Client: How can a binder grip a surface where greasy side chains lie among lysines and arginines? The target is large ribosomal subunit protein eL18 from a Candidatus Bathyarchaeota archaeon.

Target sequence: MLVKKTNPQLIELVKILQKASRKNCAPIWSAILQSLLKPRKHMARVNVGRIARVTRGGDTVAVPGKVLGSGKINHQITVAALGFSSTAVKRITSTGGRCITIGKLLEENPRGNHVKIIR

Starting binder, a 90-residue minibinder: QLEYLAYRYYREMRRLRRRYRHFASAFEDFRFFFRAFQSFAAYEEAAENGEGEEEDDEDEEEEYFSLEDAFYMARYYFEEVLALVEEAEQ

Here is the predicted structure of the unmutated complex.
């Protein structure tokens, strides 16, 4: 049986999210954090098509999980997630959008203004 | 083994909370991750007793928060409280 090691990148993300929630009086980071503290089977997996249906051009979304490439998007958005499929990156960026990490989102928008959480 | 240690931390934190009420934020950080640890422990117990576990994709294994990660975070905040207590007792 292999001894499972901690994931230092995820640990660091969790620390900065909790600190940011308190420091910035921004409960959005606590909400994202709670969604990330789920087993692999229950982690969010969200297709681009679903994101497109609930967003408009210029929106910023956070997916506390993985973004998958199924569906179509015709407007520019910024999506922050734990991971993206190659198809998801292609479709989001083809409209001028961005695929970023949740840590980068926090760095750019510490108060979490106008960020939608999609699970 | 992790469960034994985590519950020892929990009992100690309850004792310290009664005496050092001014550290409420640090206690809440510990409690948050202790509850996460309990949730992961319950999830792993259910997976051992029944179905619901799917075959894993090998390349995604390191991207997910785990029982060990929850334990580490609970311990981290437990140690932060101990540091605050030690400082207060100078």
């Amino acid at each position: 049986m292999l001894v499972k090691k901690t994931n230092p990148q995820l640990i660091e993300l969790v620390k900065i999210l909790q600190k940011a929630s308190r420091k910035n009086c921004a409960p959005i980071w606590s909400a994202i954090l709670q969604s990330l503290l789920k087993p692999r089977k229950h982690m969010a997996r969200v297709n681009v098509g679903r994101i497109a249906r609930v967003t408009r051009g210029g929106d910023t979304v956070a997916v506390p999980g993985k973004v998958l490439g199924s569906g179509k998007i015709n407007h520019q958005i910024t999506v922050a997630a734990l991971g993206f499929s190659s198809t998801a990156v292609k479709r989001i960026t083809s409209t001028g959008g961005r695929c970023i990490t949740i840590g980068k989102l926090l760095e750019e928008n510490p108060r979490g203004n106008h960020v939608k959480i999609i699970r | 083994q992790l469960e034994y240690l985590a519950y020892r931390y929990y009992r100690e934190m309850r004792r310290l909370r009664r005496r050092y009420r001014h550290f409420a934020s640090a206690f809440e950080d510990f409690r948050f991750f202790f509850r996460a640890f309990q949730s992961f422990a319950a999830y792993e117990e259910a997976a051992e007793n029944g179905e619901g576990e799917e075959e894993d994709d090998e390349d995604e294994e390191e991207e997910y928060f785990s029982l060990e990660d929850a334990f580490y975070m609970a311990r981290y905040y437990f140690e932060e409280v101990l540091a605050l207590v030690e400082e207060a007792e100078q």

Consultant: It has to cover nonpolar patches without stranding charges away from water or a partner. Every structure and outcome here is a computed prediction, with no assay behind it.

Client: Take E63→T/Y64→E/M73→D, in the binder's loop and third helix. The start has no reliable docked position, so their contacts are unknown.

Consultant: This design scores below the start. It also lacks a reliable position, so contacts offer no explanation.

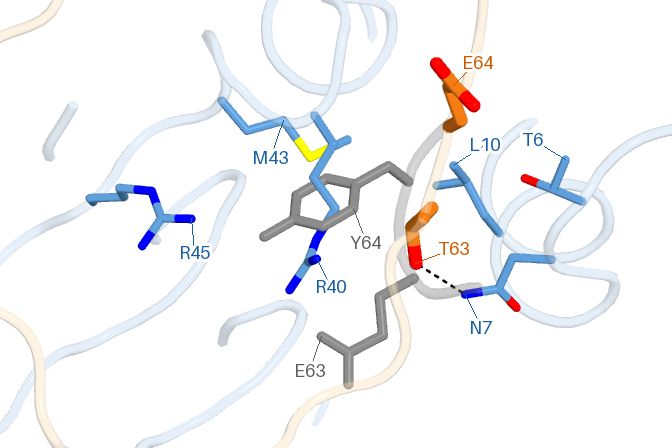
Y64→E/E63→T near target N7, L10 and R40, with old side chains gray, new ones orange and target residues blue. These views use one predicted model apiece and draw its polar contacts as dashes; a bond that most other predictions lack is treated as absent in the text.

Client: And Y43→D/G52→E/E54→D, in the second helix and loop, also without known contacts?

Consultant: The modelled interaction gets weaker. The placement stays uncertain, and no single substitution can be blamed.

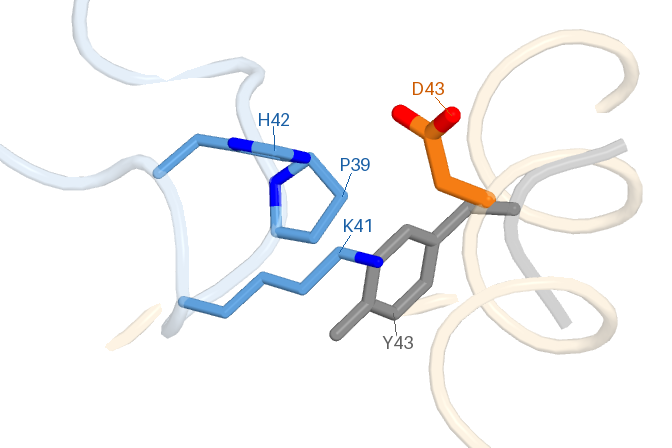
Y43→D beside target P39, K41 and H42.

Client: What about F40→N alone, at another unplaced residue of the second helix?

Consultant: It comes out behind in the prediction. An aromatic ring becomes a small amide, but there is no trustworthy interface to interpret.

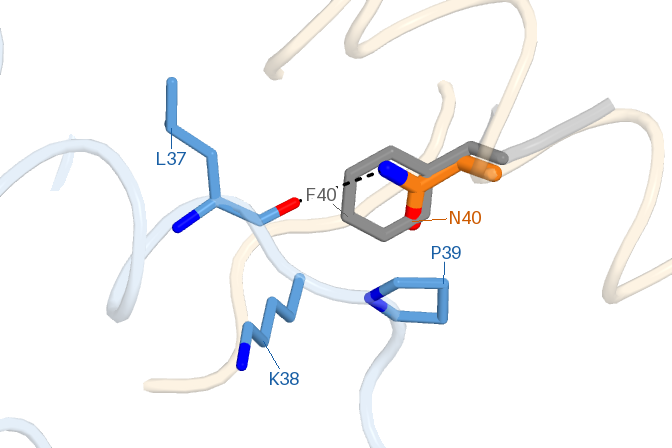
F40→N beside target L37, K38 and P39.

Client: D56→N/E63→M/D69→I removes acids from the loop and third helix, their partners unknown.

Consultant: That is predicted to diminish binding. The binder still doesn't settle, leaving the cause open.

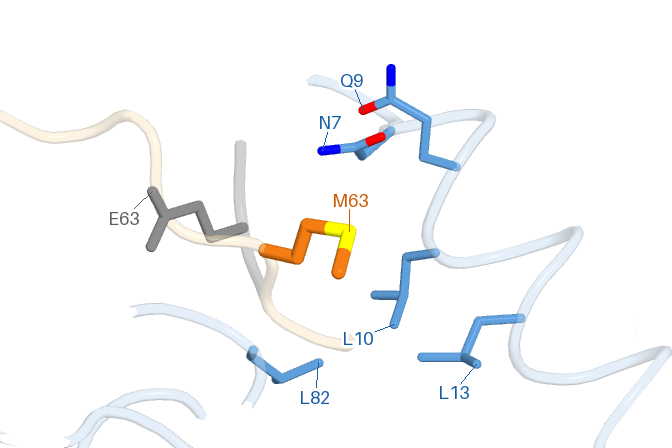
E63→M near target N7, L10 and L82.

Client: How about M73→L, in the third helix, again with no established contacts?

Consultant: It comes out ahead in the prediction and becomes the working design. The binder now docks convincingly, with L73 against target I11 and V14. Leucine, branched and less flexible than methionine, probably fits this nonpolar helix face better.

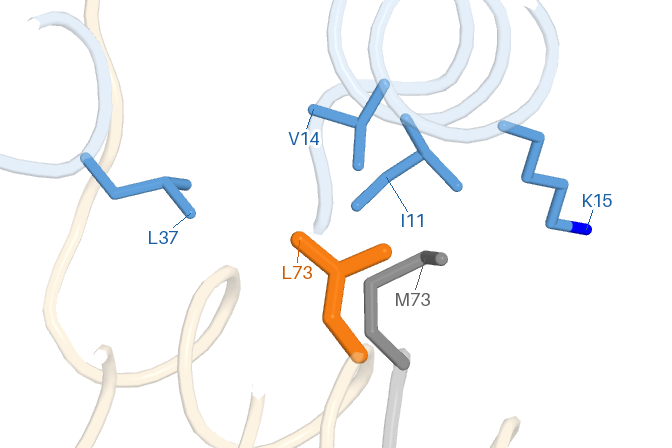
M73→L near target I11, V14 and K15.

Client: Loop residue D59 has no lasting target contact. What does D59→E do?

Consultant: Predicted binding is about the same, so D59 stays. E59 only grazes target R40, and binder E54 meets target K41, apparently adding little.

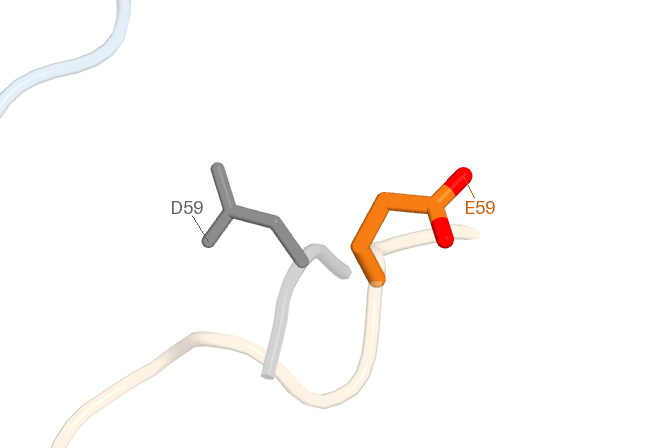
D59→E, with no target residue near enough to draw.

Client: Consider D29→G/R75→E. In the second helix, D29 hydrogen-bonds and packs with target Q18 and forms a salt bridge with R22. R75 has no steady partner.

Consultant: The design scores far below the working design and no longer docks reliably. Losing D29's polar contacts is a plausible cause, though glycine can also loosen a helix and R75→E may contribute.

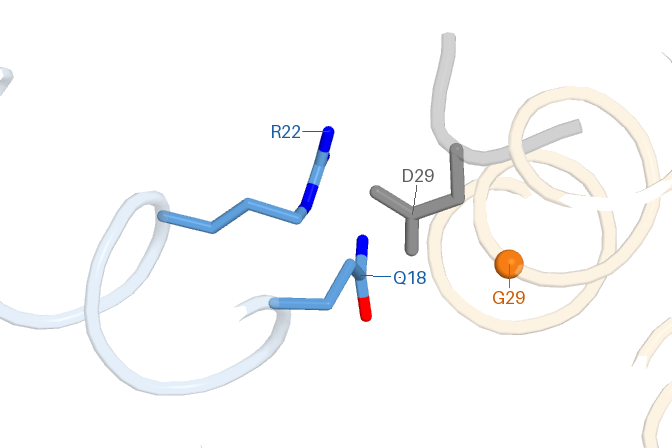
D29→G beside target Q18 and R22.

Client: And D29→F/E63→D/D69→N? Besides D29's contacts, E63 hydrogen-bonds to target N7 and touches L10, while D69 hydrogen-bonds to N7's backbone and touches I11.

Consultant: The modelled interaction gets much weaker, and the placement becomes uncertain. Phenylalanine, like glycine, cannot pair with target R22, which suggests the acid matters, but neither design isolates it.

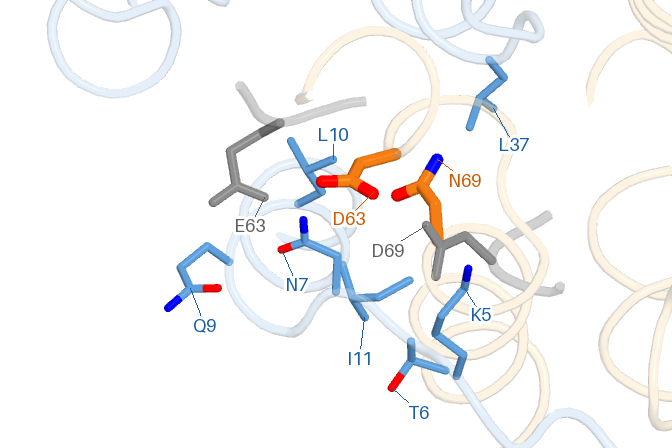
E63→D/D69→N laid onto the earlier design's pose, near target N7, L10 and I11.

Client: Now F32→Q/A47→G, both in the second helix. F32 rests on target L33 and Q34, and A47 on K41.

Consultant: The prediction hardly moves, and neither is kept. Q32 hydrogen-bonds to target Q18, while G47 loses contact, as does binder A36 with target L37. The polar gain may offset the lost packing.

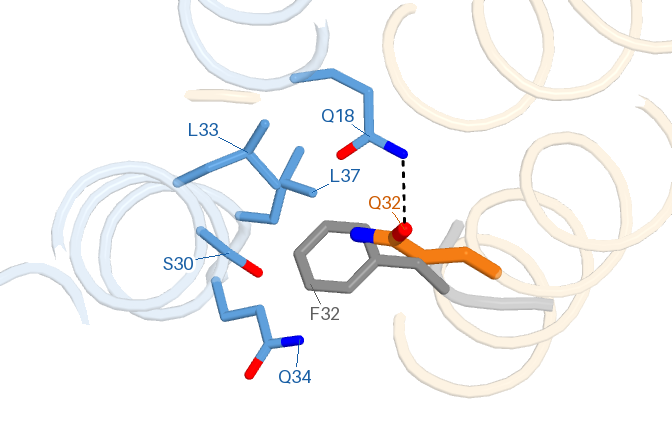
F32→Q near target Q18, L33 and Q34.

Client: What about F40→N in the docked binder, where F40 lies across target L37, K38 and P39?

Consultant: It is expected to be a weaker binder. N40 hydrogen-bonds to target L37's backbone and still touches P39, but that probably cannot replace the ring's broad coverage. Binder E62 also loses its salt bridge to target K66.

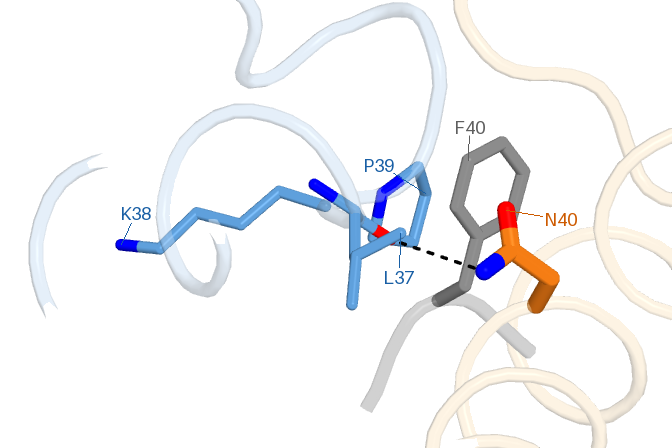
F40→N with target L37, K38 and P39.

Client: E63→L changes the loop glutamate that hydrogen-bonds to target N7 and touches L10.

Consultant: That is predicted to boost binding and joins the working design. L63 keeps the contact with target L10, although the hydrogen bond and the bridge from binder E62 to target K66 disappear. Leucine likely suits this greasy spot better than a charge. Methionine appeared only with other substitutions in an unplaced binder, so it is no fair comparison.

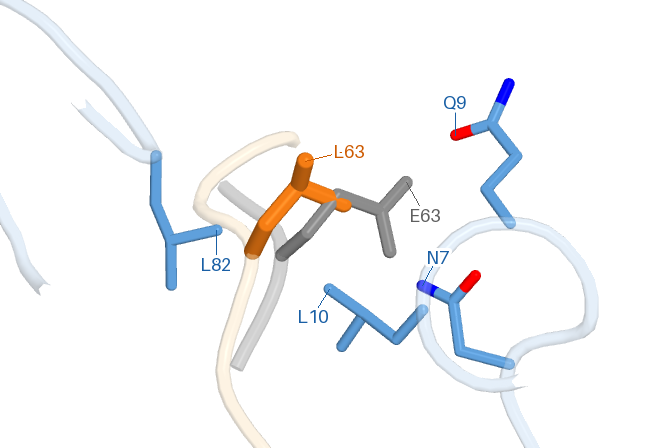
E63→L near target N7, L10 and L82.

Client: And F33→L? That second-helix ring presses against target V14, Q18 and L37.

Consultant: The modelled interaction gets weaker. The new leucine only brushes those residues, and binder E28 loses its salt bridge to target R22. Nonpolar character alone seems insufficient without the ring's reach.

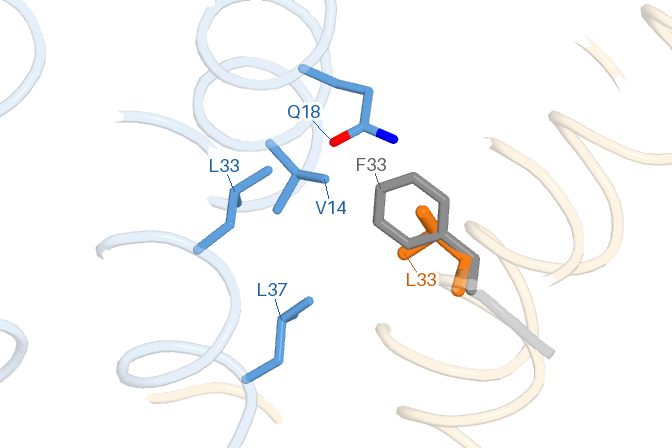
F33→L near target V14, Q18 and L37.

Client: Take F40→V/L63→V/Y72→F. F40 covers target L37 through P39, L63 touches L10, and Y72, in the third helix, touches T6 and I11.

Consultant: It comes out far behind in the prediction. V40 loses steady contact, V63 keeps target L10, and F72 keeps only I11. Binder F65 also leaves target V14 and L36. Shrinking position 40 is a likely contributor, given the asparagine result, but the effects cannot be separated.

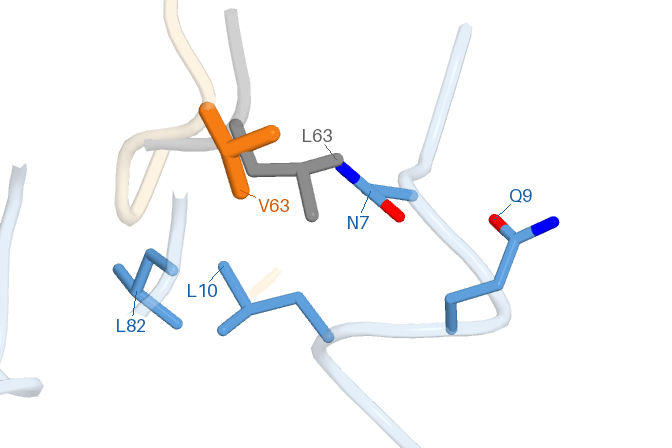
L63→V near target N7, L10 and L82.

Client: What of E44→Y/Y72→E? E44, in the second helix, touches target P39, and Y72 touches T6 and I11.

Consultant: It scores above the working design, and both carry forward. Y44 has no lasting contact, E72 keeps only target I11, and binder F32 gains target L37. These contacts don't clearly explain the gain. An acid may suit the basic surroundings, but neither substitution is isolated.

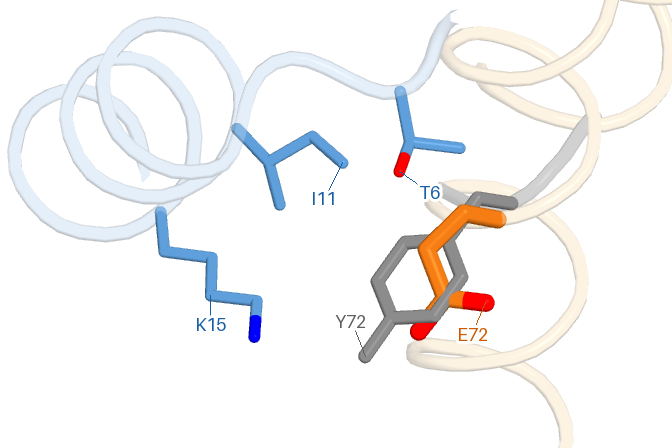
Y72→E near target T6, I11 and K15.

Client: Consider R21→P/F40→N/D59→E. Loop residues R21 and D59 have no steady partners, while F40 covers target L37 through P39.

Consultant: This is expected to be a much weaker binder. N40 again trades coverage for a backbone hydrogen bond, E59 skims target K66, and binder F65 loses target V14 and L36. P21 makes no lasting contact, but its rigid backbone might compound the loss of the ring.

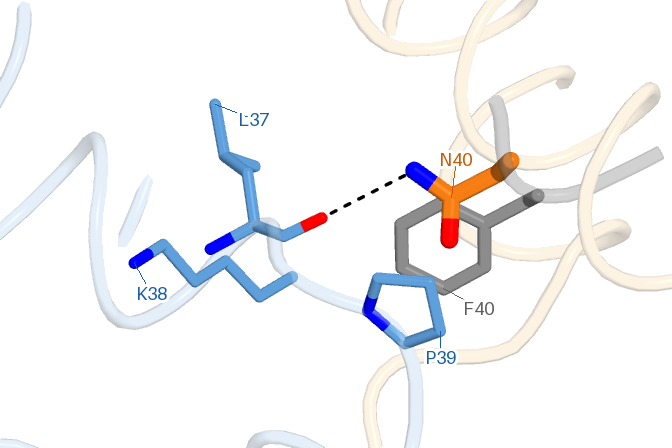
F40→N next to target L37, K38 and P39.

Client: And F32→L/E62→G/A70→V? F32 touches target Q34 and L37. E62 in the loop and A70 in the third helix have no steady contacts.

Consultant: The modelled interaction gets stronger, so all three are kept. L32 retains target Q34, G62's backbone hydrogen-bonds to N7, and V70 just reaches L37. Binder E28 and E60 gain salt bridges to target R22 and R40, respectively. Glycine may let the loop settle closer, though the credit belongs to the set.

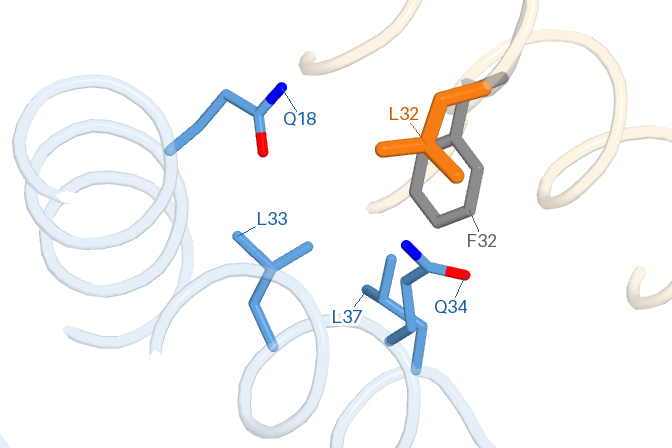
F32→L near target L33, Q34 and L37.

Client: Which design is best overall?

Consultant: That one, carrying F32→L/E44→Y/E62→G/E63→L/A70→V/Y72→E/M73→L. It scores far above the start and has a confidently predicted interface.

Final sequence: QLEYLAYRYYREMRRLRRRYRHFASAFEDFRLFFRAFQSFAAYYEAAENGEGEEEDDEDEEGLYFSLEDVFELARYYFEEVLALVEEAEQ

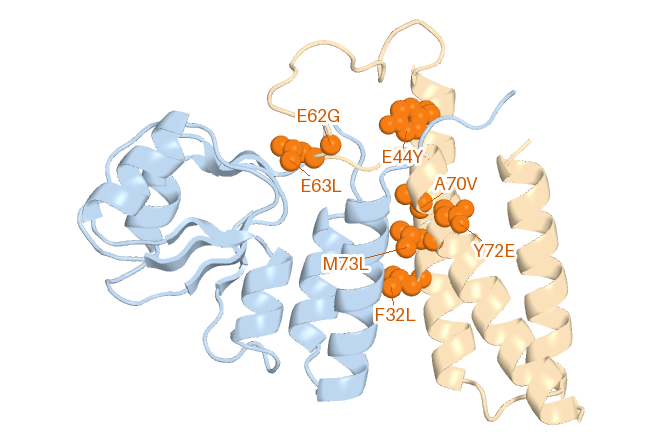
The whole final complex, with the target pale blue, the binder pale orange and side chains differing from the start as orange spheres.

Client: So what does this target want from a binder?

Consultant: The predictions favor a well-filled nonpolar center. That means leucine at binder position 73 against target I11 and V14, and leucine at 63, which ends up against target K66, L82 and G83. They favor phenylalanine at 33, over target V14, L33 and L37, and at 40, over L37 through P39. Binder F65, never substituted, covers target L10, V14, L36 and L37.

Around that center, the models place acids against arginines: binder E28 and D29 with target R22, D56 with R40, and E60 with R40 and R45. Binder G62 and D69 hydrogen-bond to target N7. The individual value of these polar contacts is less certain, and position 32 appears fairly tolerant.

The predictions argue against shrinking the rings at 33 and 40, trading broad packing at 40 for a hydrogen bond and, more tentatively, removing the acid at 29.